Client: The site on this tail completion protein mixes a helix face, a strand edge and loops carrying polar and charged groups. How does a nanobody cover all that without stranding groups that would rather face water?

Consultant: It has to replace the water it displaces with suitable partners. The structures and binding effects here are computed estimates that experiments would have to confirm.

Client: The target sequence is: MAERWAQMTTDVIKGVAARIYEIMDGHATIYTGEVPQGYEPPCFFIEVLNAATELIVGRRYLETVNLNVSYFAPERDDGTVDHMNLEEIGERLRCALEYIHAAGNLTSGTDISSAEGDGAIHVAVTYAVHTLVPREEIPLMETLTQTPSVKEGG

The starting nanobody, numbered sequentially rather than by an antibody scheme, is: QVQLQESGGGLVQAGGSLRLSCAASGRNVDKYNMGWFRQAPGKEREFVAAISWNGSTTKYVDSVKGRFTISRDNSKNTVYLEMNSLKPEDTAVYYCGAFIVANVSSNTGDLVDYWGQGTQVTVSS

True or false: A102P with N103Q, in the nanobody's CDR3, strengthens binding.

Consultant: False; predicted binding is far weaker, with no reliable pose. A102 makes a backbone hydrogen bond with target I30, and N103 bonds to the backbone of target T32 and E34. Proline lacks an amide hydrogen and could disrupt strand pairing, though glutamine may share the blame.

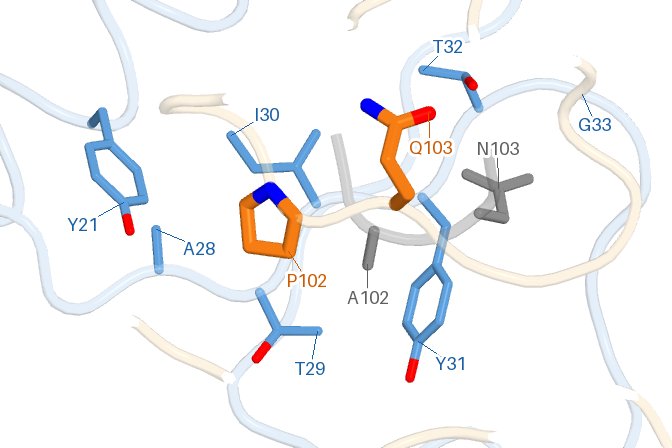
A102P and N103Q near target I30, Y31 and T32, with old side chains gray, new ones orange and target residues blue. Each close-up shows one of several predicted models, with close polar atoms joined by dashes; a bond that most other predictions lack is treated as absent in the text.

Client: Would K31S in CDR1 with W53T in CDR2 make it worse or better?

Consultant: Neither, by prediction. K31 hydrogen-bonds to target D25 and H27, whereas serine keeps only the contact with target Y21. Threonine loses tryptophan's contact with target H27. These contacts seem dispensable at this stage, and the starting design remains the incumbent.

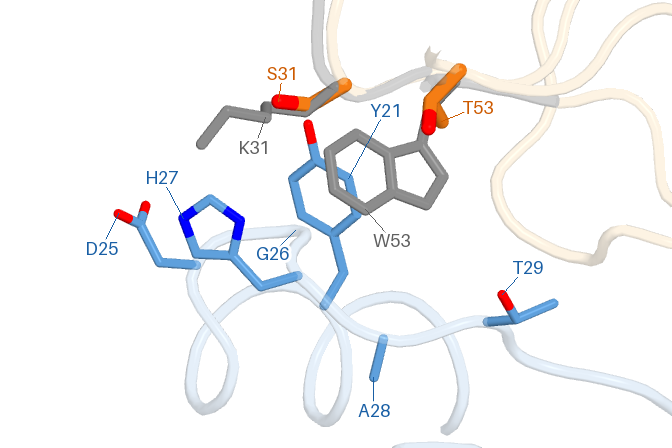
K31S and W53T near target Y21, D25 and H27.

Client: What's the effect of Y32F in CDR1 with D113N in CDR3?

Consultant: Neutral, as modelled. Phenylalanine leans on target Y21 as tyrosine does, and asparagine only brushes target K14, like aspartate. Neither the hydroxyl nor the charge appears essential, and neither substitution is kept.

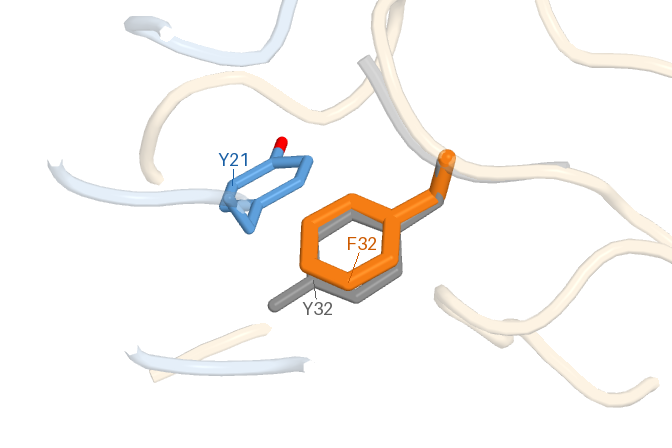
Y32F beside target Y21.

Client: True or false: L111D with D113R, both in CDR3, improves binding.

Consultant: False; it is predicted to fall sharply, and no dependable pose emerges. L111 lies against T10 and K14 of the target helix. Aspartate there may bury a charge, while arginine at 113 could repel that lysine.

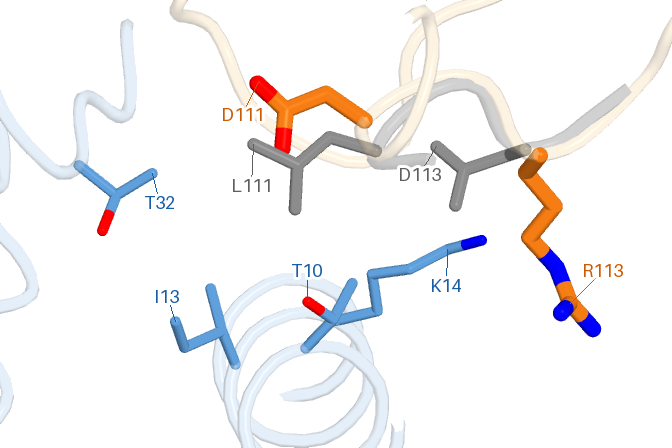
L111D and D113R laid onto the earlier pose, near target T10, I13 and K14.

Client: Hypothetically, do I100V and V112Y in CDR3 help or hurt?

Consultant: They hurt badly in the prediction, leaving the placement uncertain. I100 rests on target A17, A18 and Y21, and V112's backbone bonds to target K14. Valine may leave a gap, or tyrosine may crowd the loop.

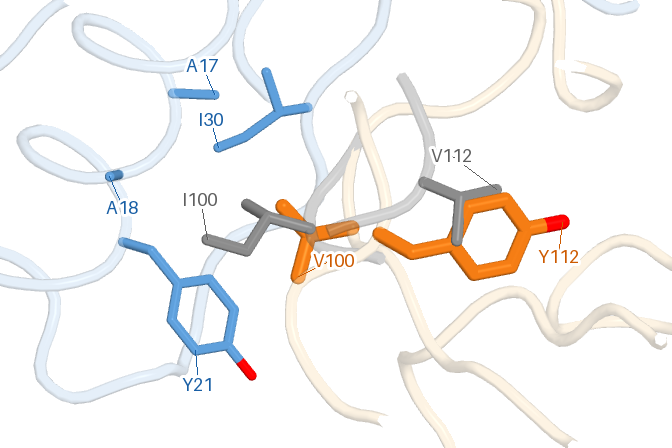
I100V and V112Y near target A17, A18 and Y21.

Client: What's the verdict on Y32L with A102F?

Consultant: Positive, computationally, so this candidate becomes the incumbent. L32 gives up target Y21. F102 stays against target Y31, and its backbone now bonds with target T32 as well as I30. Binder W53 gains target A28 and T29, and S56 reaches target E40, though a few CDR3 contacts lapse. Better strand pairing is a plausible reason, but neither substitution is isolated.

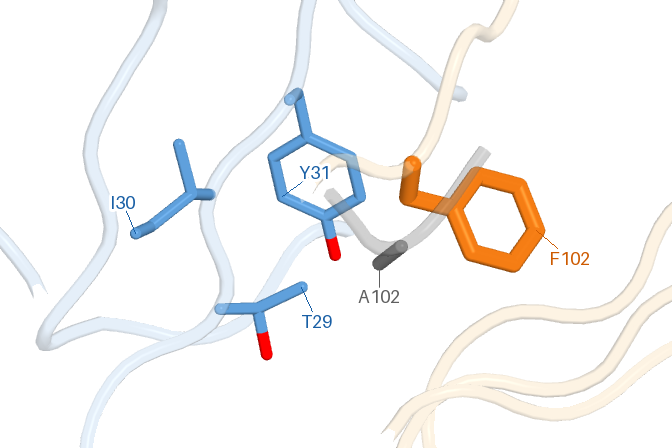
A102F beside target T29, I30 and Y31.

Client: True or false: N103D with T108S in CDR3 tightens binding.

Consultant: True; predicted binding improves, and both carry forward. Position 103 touches target T32 before and after, and 108 has no lasting target contact either way. The contacts don't explain the gain.

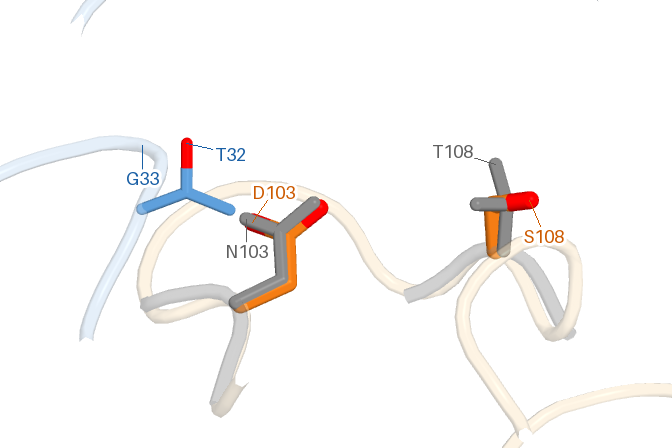
N103D and T108S near target T32 and G33.

Client: Would D103V with S105A in the same loop be worse or better?

Consultant: Much worse, the predictions say. Valine only grazes target T32, and alanine keeps target E34 but loses G33. Binder W53 also loses target H27 and A28, and T57 its hydrogen bond to target Y31. Removing both polar groups may unsettle the loop and its neighbours.

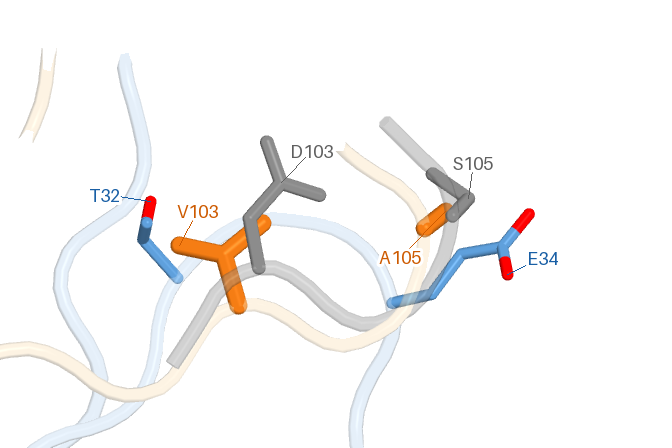
D103V and S105A near target T32 and E34, with the old binder laid onto the new pose.

Client: And W53L with F102S?

Consultant: Negative, strongly so in the model. W53 covers target H27, A28 and T29 and hydrogen-bonds to T29; leucine holds none of them. S102 keeps the backbone bond to target I30 but loses the one to T32, and the pose shifts. Losing both rings probably removes support along the strand.

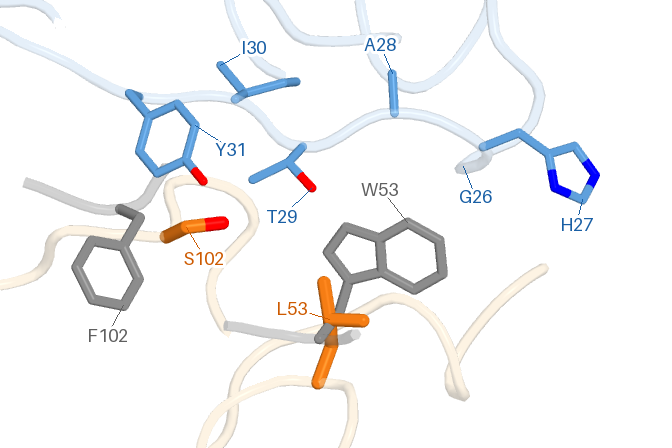
W53L and F102S along target H27 to Y31.

Client: True or false: W53Y with S105R strengthens binding.

Consultant: False; computed binding is essentially unchanged, so the incumbent stays. Tyrosine still covers target A28 and T29 and bonds to the A28 backbone, suggesting another polar aromatic can serve. Arginine keeps target G33 but loses E34, despite their opposite charges.

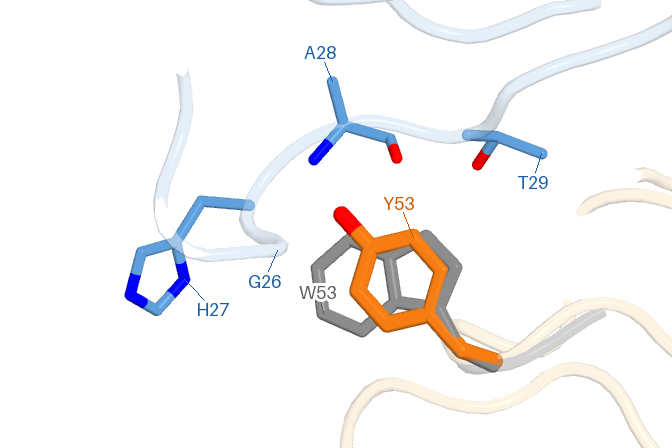
W53Y beside target H27, A28 and T29.

Client: Suppose we take S56R in CDR2 with L111A. Worse or better?

Consultant: Far worse, by prediction. Where serine only skims target E40, arginine forms a salt bridge. But leucine's grip on target T10, I13 and K14 shrinks to glancing contact with T10 and K14. An exposed salt bridge probably cannot repay that lost burial.

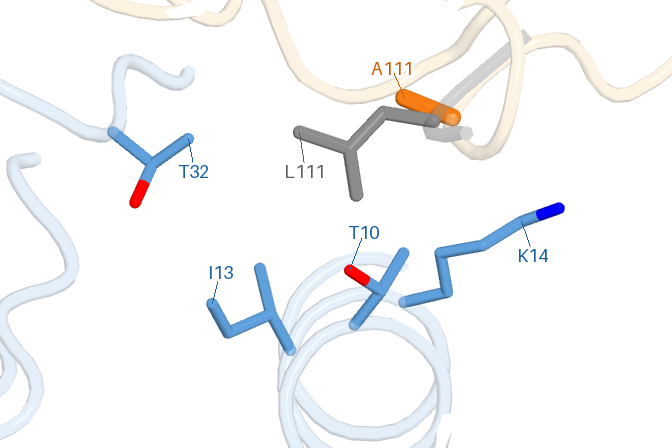
L111A near target T10, I13 and K14.

Client: What's the effect of K31N with V104K in CDR3?

Consultant: Neutral in the calculations, so neither is kept. N31 gains a backbone bond to target Y21, as does binder N28. K104 keeps target P36 but loses Y31, E34 and the backbone bond to T32, while binder W53 loses contacts too. Gains and losses may cancel.

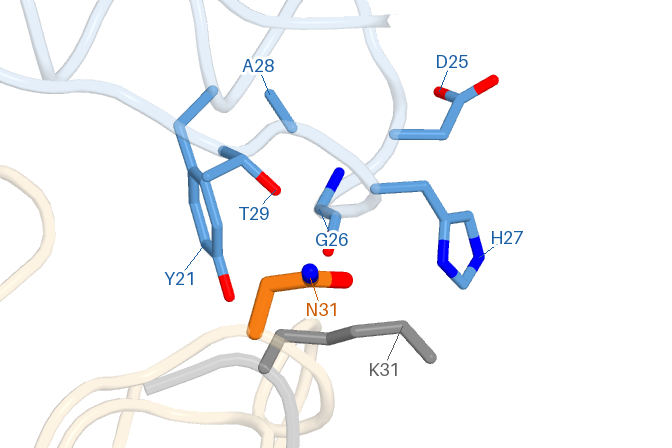
K31N near target Y21, H27 and A28.

Client: True or false: D103E with V104S improves binding.

Consultant: False; little change is expected, and the incumbent holds. Glutamate still meets target T32. Serine loses target Y31 but preserves the backbone bond to T32 and adds a bond to the E34 backbone, perhaps a fair exchange.

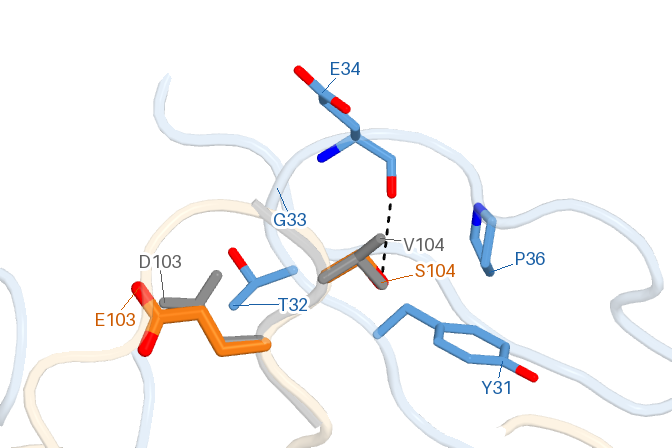
D103E and V104S near target Y31, T32, E34 and P36.

Client: Would S52T in CDR2 with L111Y make it worse or better?

Consultant: Better, as predicted, giving a new incumbent. Serine hardly reaches target T29, whereas threonine, with its extra methyl, sits against T29 and Y31. Y111 retains target T10, I13 and K14 and extends to T32, spanning helix and loop. Fuller packing at either position could outweigh binder V112's lost bond to target K14.

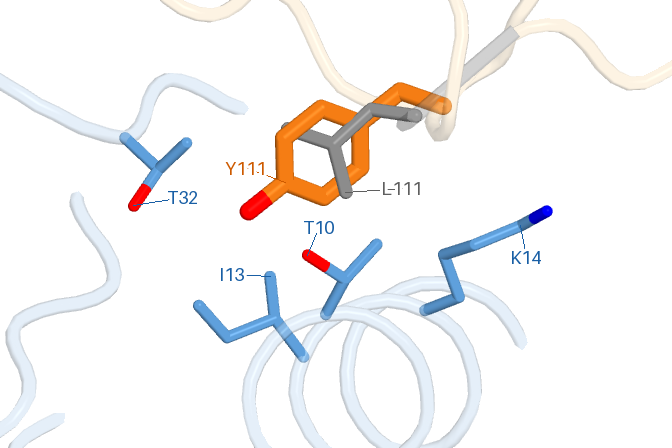
L111Y against target T10, I13, K14 and T32.

Client: What about D103E with D113F?

Consultant: Negative, with a large predicted drop. E103 still touches target T32, F113 loses aspartate's faint contact with target K14, and binder S105 loses target G33. D103E is tolerated in an earlier pairing, so suspicion falls on phenylalanine, but these small contact changes don't account for the drop.

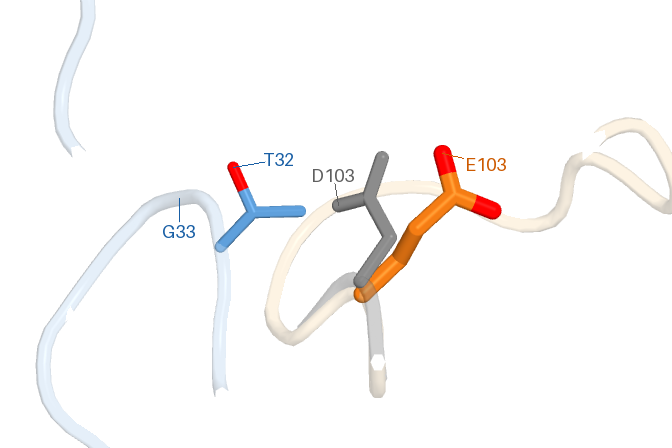
D103E near target T32 and G33.

Client: True or false: K31A with V104Y strengthens binding.

Consultant: False; modelled binding weakens. Alanine loses target H27 and lysine's salt bridge and backbone bond to target D25. Tyrosine keeps target T32, E34 and P36 but loses Y31. Other replacements at both positions are tolerated, so the cause is uncertain.

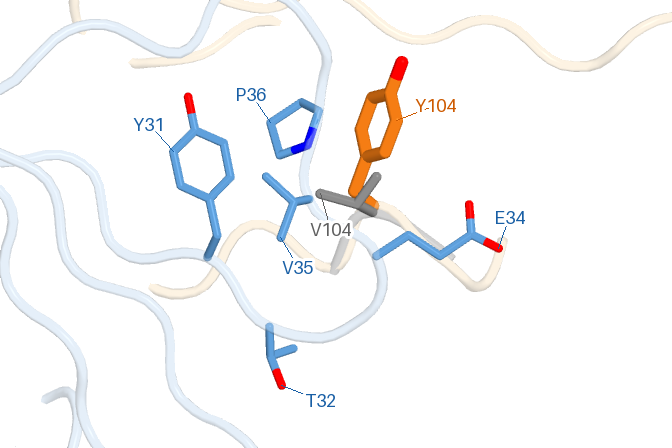
V104Y near target Y31, T32, E34 and P36.

Client: Which design comes out best overall?

Consultant: The one carrying Y32L, S52T, A102F, N103D, T108S and L111Y. It is predicted to bind far better than the start, with a confidently modelled interface.

Its sequence is: QVQLQESGGGLVQAGGSLRLSCAASGRNVDKLNMGWFRQAPGKEREFVAAITWNGSTTKYVDSVKGRFTISRDNSKNTVYLEMNSLKPEDTAVYYCGAFIVFDVSSNSGDYVDYWGQGTQVTVSS

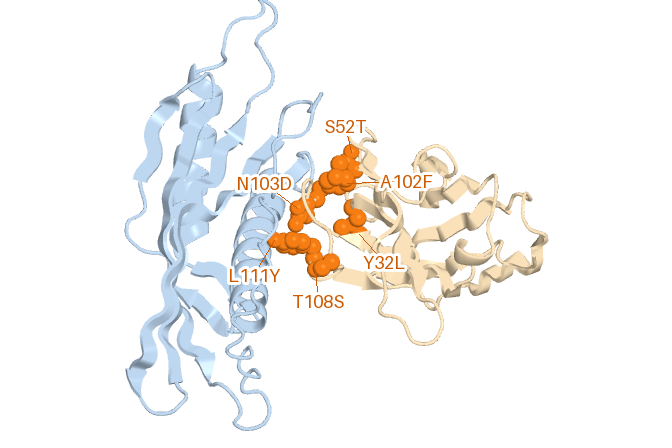
The final complex, with the target pale blue, the binder pale orange and side chains that differ from the start as orange spheres.

Client: So what does this target want from a binder?

Consultant: The predictions favor a CDR3 whose backbone, at 102 and 104, pairs with target I30 and T32, with phenylalanine at 102 against target Y31. On the target helix they favor a large, mostly hydrophobic side chain at binder 111, supported by I100 and V101. In CDR2 they favor a polar aromatic at 53 and threonine at 52 over target T29, with S56 and T57 hydrogen-bonding to target Y31. Aspartate suits binder 103, while 31 and 104 accept some variety.

Since the substitutions come in pairs, the warnings are inferences: avoid proline in the pairing strand, a small or charged residue at 111, bulk at 112 or 113, and removing both polar groups at 103 and 105 or both rings at 53 and 102.